Student: The target is Regulator of ribonuclease activity B domain-containing protein.

Target sequence: MSLFEDNATILRKIESDGNDLGSPRSIDFCHIFPDKISADAFAQVAETEGFAIAVEEVERETNPWDVTVSKEMTPTCSAITDTEERLDALARSYQGRADGWGFFNV

Starting minibinder: SEEERREIAERGKDFVLRRLGRSPEEIVFLKIRVDGKLMLELDKEEEGEESLRYFVFTSESGERYFLEIDVKFRPRQ

Predicted complex (target, then binder):
């Protein structure tokens, strides 16, 4: 099953709970990195692309630097999947990788 | 695996706490489902501010997990 199809299935489950996915909300995209320099470099590029940034060190033996980048968007399958793929490629160019995505209901 | 799902649920709890700037002691209600299965549950039977969240996490093995996180926090004074 492709990443697109996985995300489509997840979004259908969220919608079936009665959530309106037709309006924009803040979407979090999470990434992990081995060191602060790499995390900060990724975060700086993401910020120039319009994402809000949170860089945090966590208690994890491997890749202890979390970078959550957030942007307001309508959570369509194509928008989430395209963003997830692009950010993962960027993170991997800085020795990191994507770790997930999500949003809060308000 | 069940072990992996439980670990992912703990990651989800920790992430929500960090994202919202809350401590574990402020939680008065918690339910976390991982791919539909209830993995973490706490109910102190207190009133609280609700936050419901949906998240996808990828484990070290590459498995993707869908989390439904229903949490209530004690109101701040």
């Amino acid at each position: 099953m492709s990443l697109f199809e996985d995300n489509a299935t997840i979004l259908r489950k969220i919608e079936s709970d009665g959530n309106d996915l037709g309006s924009p909300r803040s979407i979090d995209f999470c990434h992990i990195f081995p060191d602060k320099i790499s995390a900060d470099a990724f975060a700086q590029v993401a910020e120039t692309e319009g994402f809000a940034i949170a860089v945090e060190e966590v208690e994890r033996e491997t890749n202890p630097w979390d970078v959550t980048v957030s942007k307001e968007m309508t959570p369509t399958c194509s928008a989430i999947t395209d963003t997830e793929e692009r950010l993962d490629a960027l993170a991997r160019s800085y020795q990191g990788r994507a770790d997930g995505w999500g949003f809060f209901n308000v | 695996s069940e072990e992996e799902r439980r670990e992912i649920a703990e990651r989800g709890k920790d992430f929500v706490l960090r994202r919202l700037g809350r401590s574990p002691e402020e939680i008065v209600f918690l339910k976390i489902r991982v791919d539909g299965k209830l993995m973490l549950e706490l109910d102190k039977e207190e009133e609280g501010e609700e936050s419901l969240r949906y998240f996808v996490f990828t484990s070290e093995s590459g498995e993707r997990y869908f989390l439904e996180i229903d949490v209530k926090f004690r109101p701040r004074q």

Every structure and binding outcome we discuss is a computational prediction, not a measurement.

Val16Trp in the binder would impair recognition of the target. True?

Tutor: Not true; predicted recognition stays steady. Val16, in the binder's first helix, has no lasting contact with the target. Tryptophan reaches the target's Phe103 and Phe104, but that extra packing brings no clear benefit, so valine stays.

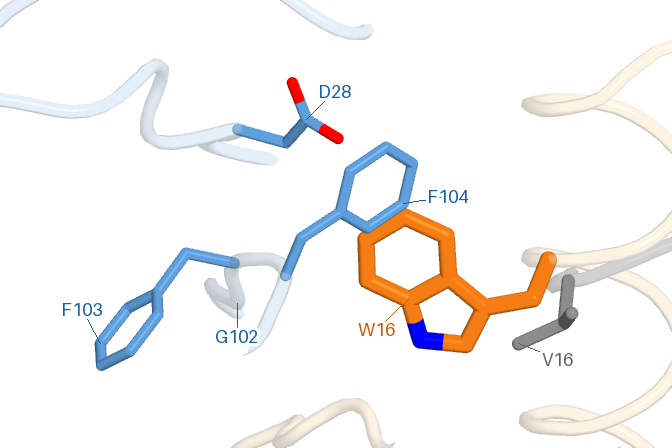
Val16Trp, with the old side chain in gray, the new one in orange, and target Asp28, Gly102, Phe103 and Phe104 in blue. Each close-up shows one of several predicted models, with close polar atoms joined by dashes; the description keeps to bonds found in a majority of the models.

Student: Would you classify Leu52His as affinity-enhancing, affinity-reducing or neutral?

Tutor: Neutral, by prediction. Leu52, on the binder's third strand, rests against target Asn105 and shares a backbone hydrogen bond with it. Histidine loses the packing but keeps the bond, which may be what matters here. Leucine is retained.

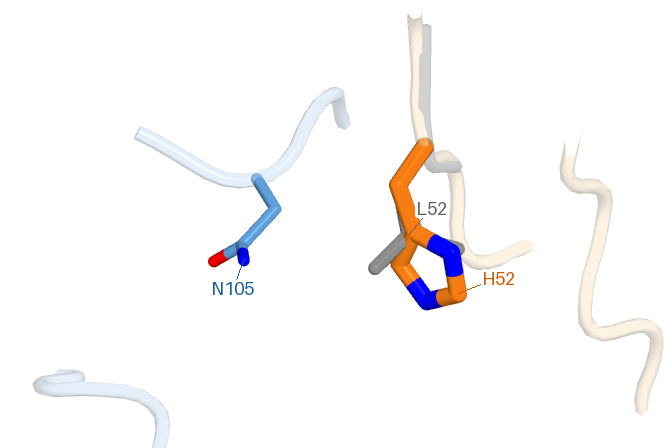
Leu52His beside target Asn105.

Student: Is binding better after Asp70Glu, or not?

Tutor: Not better; it is predicted to be unchanged. Neither acidic side chain makes steady contact with the target from this spot on the fourth strand. The starting design remains the running best.

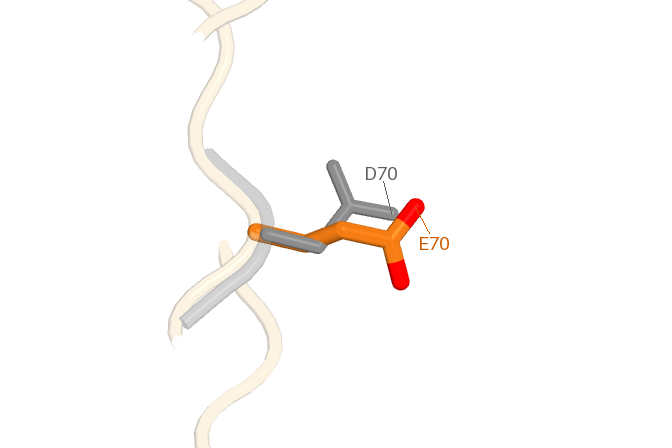
Asp70Glu, with no target residue near enough to show.

Student: Would the Arg19Asn variant lose its grip on the target?

Tutor: No, its modelled grip stays about the same. Arg19, in the first helix, forms a salt bridge with target Asp28 and leans on target Phe104. Asparagine only grazes them, so the contacts don't explain the tolerance. Arginine stays.

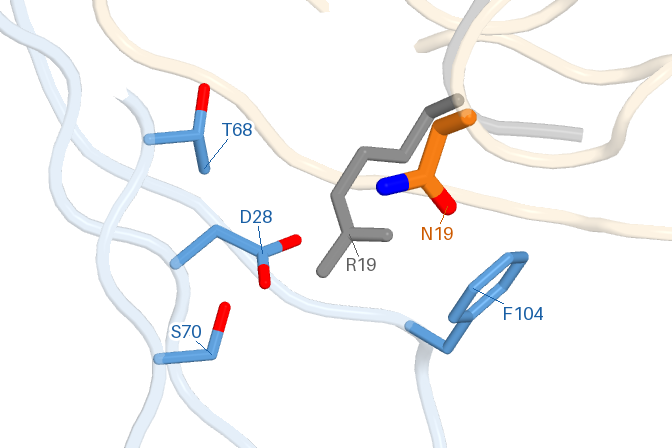
Arg19Asn with target Asp28, Thr68, Ser70 and Phe104.

Student: Before I put Val56Lys on the order sheet, does it hurt binding?

Tutor: No, it is predicted to help. Val56, on the third strand, lies against target Ile10 and Trp101 and pairs with the latter's backbone. Lysine keeps all that, adding a hydrogen bond to target Asn7 and a salt bridge to target Glu84. Binder Arg64 gives up those same partners, so lysine may simply be better placed to serve them. This variant becomes the running best.

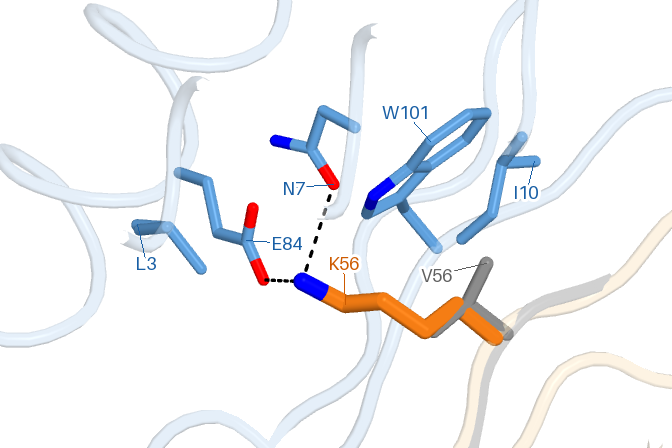
Val56Lys among target Asn7, Ile10, Glu84 and Trp101.

Student: Adding Arg19Thr would impair recognition. True?

Tutor: True, predicted recognition is impaired. In the running best, Arg19 bridges to target Asp28 and hydrogen-bonds to target Ser70. Threonine trades these for packing against target Phe104. The lost polar contacts may matter more in this design, since asparagine is tolerated in the starting one. Arginine is kept.

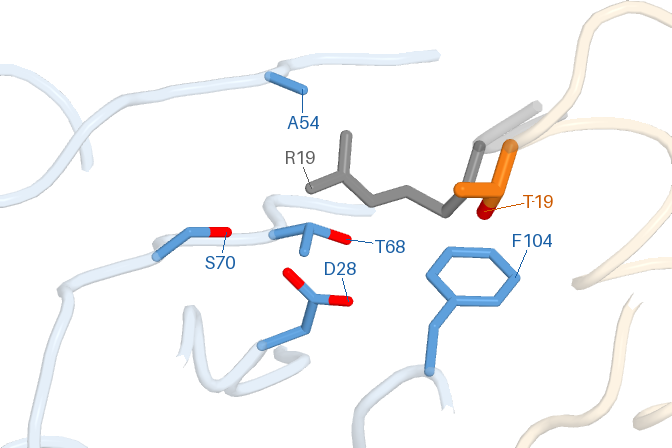
Arg19Thr near target Asp28, Ser70 and Phe104.

Student: Is Tyr54Gln affinity-enhancing, affinity-reducing or neutral?

Tutor: Affinity-reducing, in the model. From the third strand, Tyr54 nestles against the target's Ile14, Asn19 and Asn105 and hydrogen-bonds to its Asp17 and Asn19. Glutamine retains only the Ile14 contact and a backbone bond to target Phe103. It probably cannot span the site as the ring and hydroxyl do, so tyrosine stays.

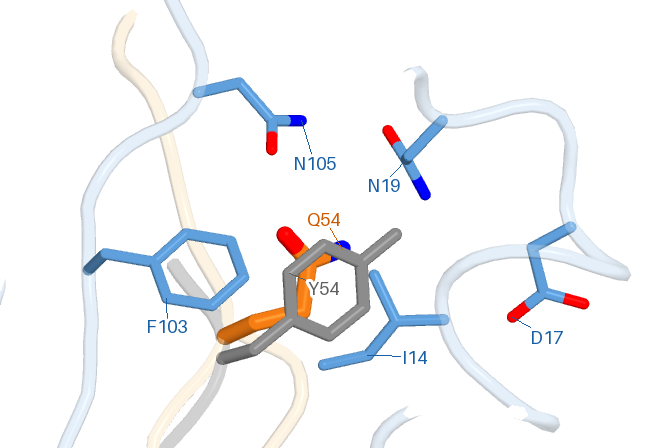
Tyr54Gln with target Ile14, Asp17, Asn19, Phe103 and Asn105.

Student: Does Arg11Lys make binding better, or not?

Tutor: Not better; computed binding is unchanged. Either side chain forms a salt bridge from the first helix to target Asp99. Lysine avoids arginine's close approach to the similarly charged target Arg60, but with no evident gain, and it is not adopted.

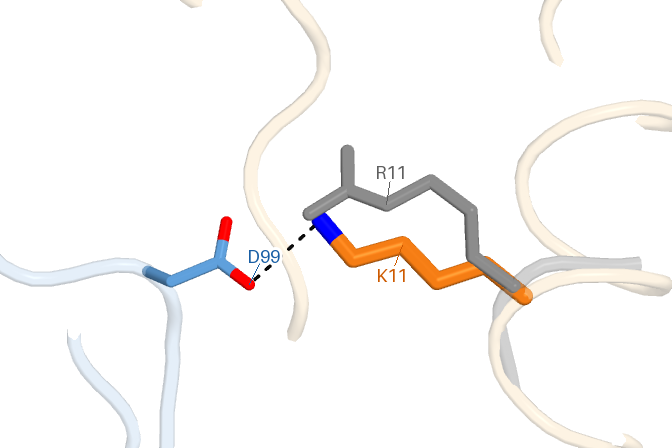
Arg11Lys beside target Asp99.

Student: If the Leu20Val variant were made, would it lose grip?

Tutor: No, its grip is expected to hold. Leu20, in the first helix, touches target Phe104, and so does valine. A smaller hydrophobic side chain seems sufficient, and the running best stands.

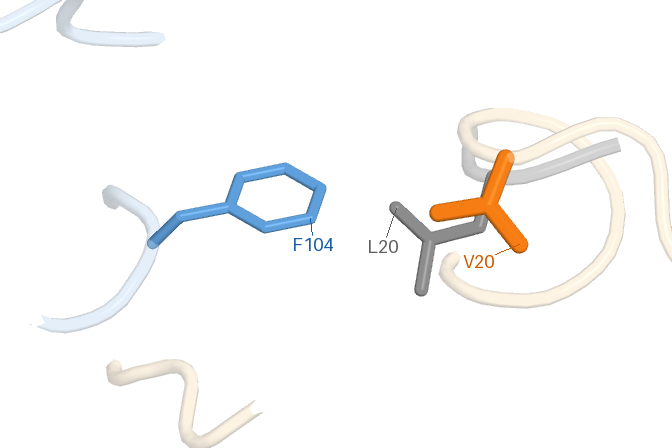
Leu20Val next to target Phe104.

Student: Before I order Phe57Leu, does it hurt binding?

Tutor: Yes, predicted binding suffers. Phe57, on the third strand, lies against target Asp99, whereas leucine hardly reaches that residue or the neighboring Gly100. The broad ring probably covers this stretch of target strand better, and it is kept.

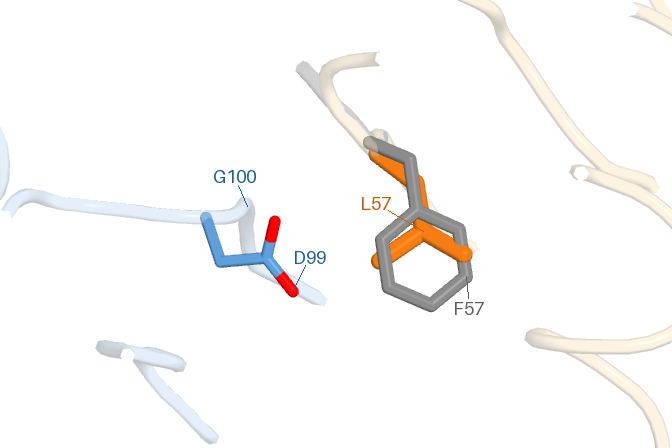
Phe57Leu with target Asp99 and Gly100.

Student: Leu20Tyr would impair recognition. Is that true?

Tutor: True, according to the prediction. Tyrosine still meets target Phe104, but binder Leu52 loses its packing against target Asn105. Since leucine and valine both suit position 20, a bulkier, more polar ring may fit awkwardly there. Leucine remains.

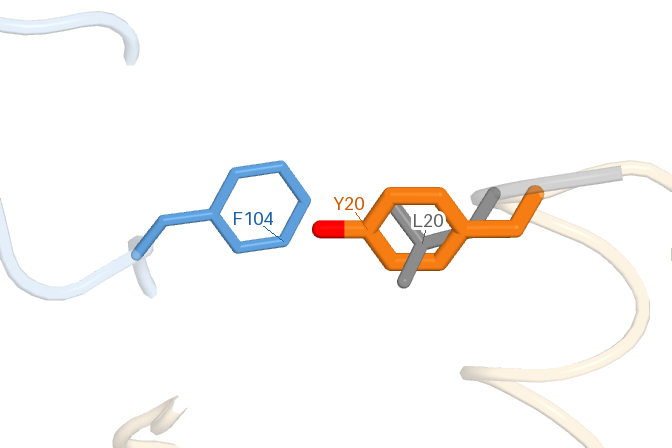
Leu20Tyr next to target Phe104.

Student: How would you classify the effect of Tyr54Arg on affinity?

Tutor: Strongly affinity-reducing, as modelled. Like glutamine, arginine keeps the contact with target Ile14 and the backbone bond to target Phe103, but loses the target's Asp17, Asn19 and Asn105. A flexible, charged chain seems a poor substitute for the ring, though the contacts don't show why the penalty is larger than glutamine's. Tyrosine stays.

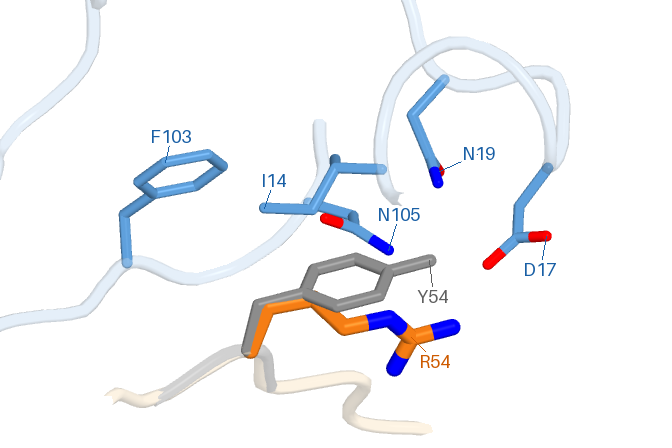
Tyr54Arg with target Ile14, Asp17, Asn19, Phe103 and Asn105.

Student: Is binding better after Lys56Leu, or not?

Tutor: Better, yes, by a large predicted margin, and this becomes the running best. Leucine gives up lysine's contacts with the target's Asn7, Ile10 and Glu84, along with the backbone bond to its Trp101, and merely brushes target Trp101 and Gly102.

However, the pose shifts, and the binder's third strand appears to slip by one residue. Binder Phe57 now takes over target Ile10 and Trp101, and binder Phe55 fills Tyr54's former site by target Ile14 and Asn19. Tyr54 moves to the target's Asp28 and Gly102 through Phe104, while binder Arg53 pairs with the backbone of target Asn105. Binder Arg11 loses its bridge to target Asp99. The gain probably comes from this rearrangement, since leucine itself touches so little.

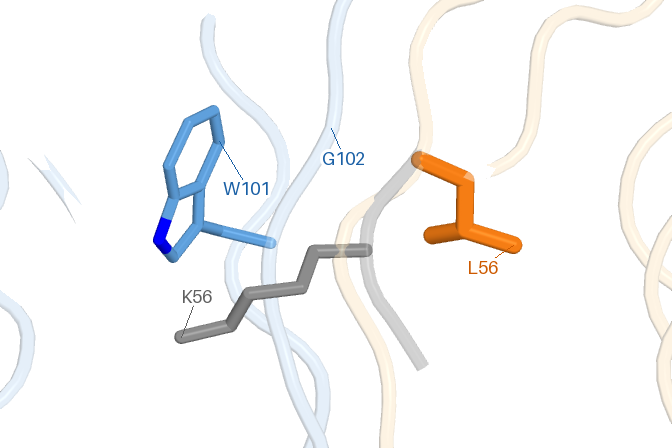
Lys56Leu near target Trp101 and Gly102, with the old binder laid onto the new pose.

Student: Would adding Phe66Leu loosen the grip?

Tutor: No, the computed grip is much the same. From the fourth strand, both side chains sit against Ile10, Lys13 and Ile14 on a target helix. Hydrophobic coverage appears to be enough without a ring. Phenylalanine is retained.

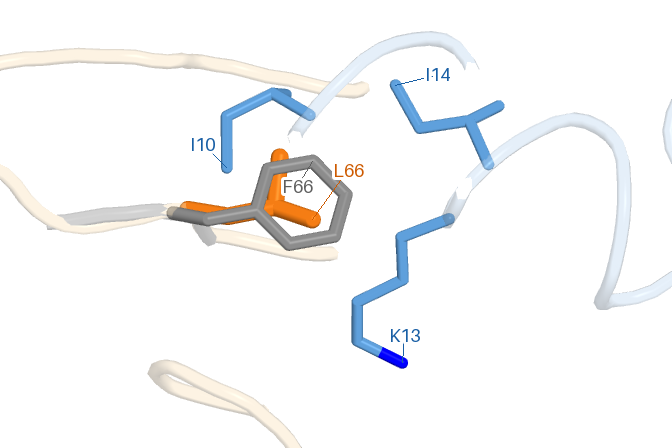
Phe66Leu with target Ile10, Lys13 and Ile14.

Student: Before Arg19Asp goes on the order sheet, does it hurt binding?

Tutor: Yes, predicted binding suffers badly. Aspartate still touches target Phe104 but loses the salt bridge to target Asp28, which probably repels it. The pose shifts, pulling binder Leu20 and Leu52 off Phe104. Charge reversal could explain why this fares worse than uncharged asparagine or threonine, although each sits in a different design. Arginine stays.

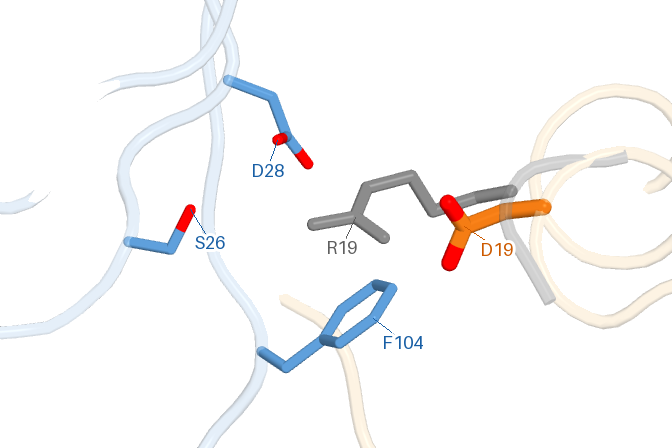
Arg19Asp near target Ser26, Asp28 and Phe104.

Student: Tyr54Ile would impair recognition. True?

Tutor: True, and severely so in the model. In the running best, Tyr54 hydrogen-bonds to target Asp28 and the backbone of target Gly102, and lies along Gly102, Phe103 and Phe104. Isoleucine keeps only Phe104, presumably because it is shorter and has no hydroxyl. Binder Thr58 also loses its bond to the backbone of target Asp99. Tyrosine is kept.

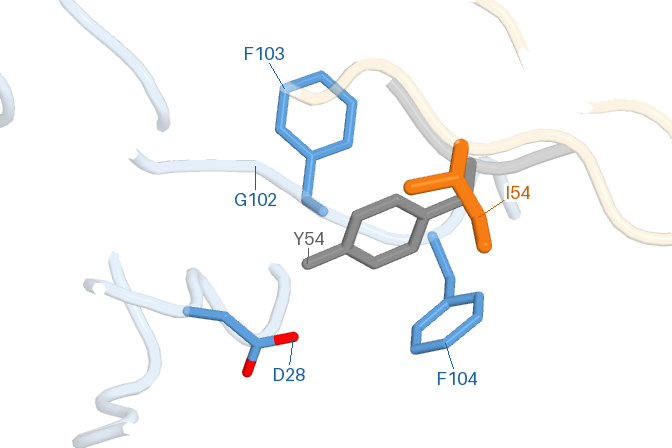
Tyr54Ile with target Asp28, Gly102, Phe103 and Phe104.

Student: Does Arg53Ala count as affinity-enhancing, affinity-reducing or neutral?

Tutor: Neutral is the prediction. Arg53, on the third strand, has packing and a backbone bond with target Asn105, while alanine meets target Phe104 in a shifted pose. Binder Tyr54 loses its bond to target Asp28, but binder Arg11 regains target Asp99, so the changes may offset each other. The running best stands.

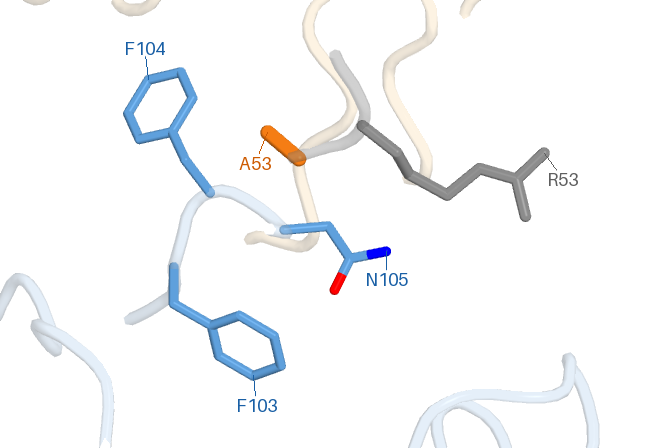
Arg53Ala beside target Phe103, Phe104 and Asn105.

Student: Is binding better with Phe15Leu, or not?

Tutor: Not better; it is expected to stay level. Phe15, in the first helix, rests on target Cys30 and Thr68, which leucine only skims. Binder Arg18 also loses its bridge to target Glu56, but binder Val16 gains contact with target Phe104, perhaps compensating. Phenylalanine remains.

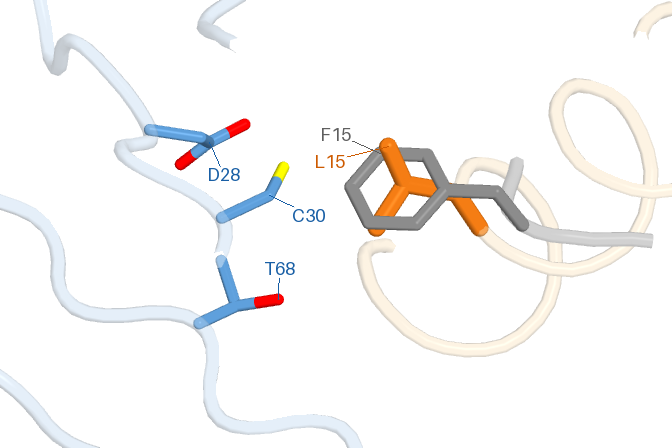
Phe15Leu with target Asp28, Cys30 and Thr68.

Student: Which design is best overall?

Tutor: The Lys56Leu variant, which differs from the start only by Val56Leu. It is predicted to bind far better than the starting design, and its interface is modelled with confidence.

Final sequence: SEEERREIAERGKDFVLRRLGRSPEEIVFLKIRVDGKLMLELDKEEEGEESLRYFLFTSESGERYFLEIDVKFRPRQ

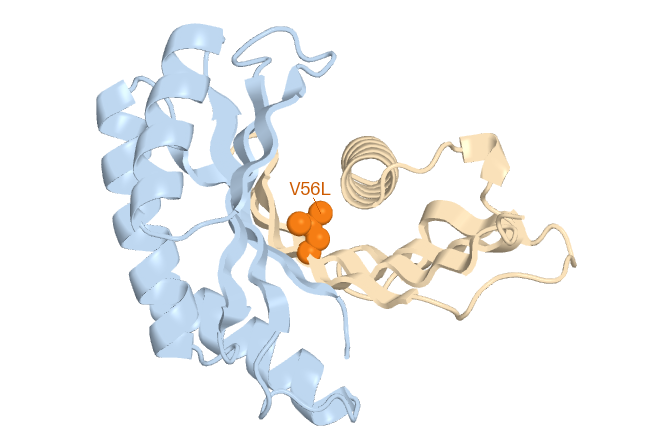
The final complex, with the target in pale blue, the binder in pale orange and the Val56Leu side chain as orange spheres.

Student: So what does this target want from a binder?

Tutor: The predictions favor a strand that hydrogen-bonds along the target's backbone from Asp99 to Asn105 and carries aromatic side chains. Tyrosine at binder position 54 has the strongest support, since replacements fare worse in either pose. Binder Phe55 and Phe57 cover target Ile14, Ile10 and Trp101, although Phe55 is untested and the preference for a ring at 57 comes from the earlier pose. At 56, leucine is favored over lysine, apparently through the way the strand settles, and lysine over valine.

On the binder's helix, the models favor Arg19 facing target Asp28 and a modest hydrophobic residue at 20 against target Phe104. Binder Arg18 bridges to target Glu56 and Asp66, though no mutation tests it directly. At binder position 66, either phenylalanine or leucine covers the target's helix.

The predictions argue against aspartate or threonine at binder position 19, tyrosine at 20, leucine at 57, and glutamine, arginine or isoleucine at 54. They also suggest judging each mutation by the whole interface, because one side chain can change the partners of all its neighbors.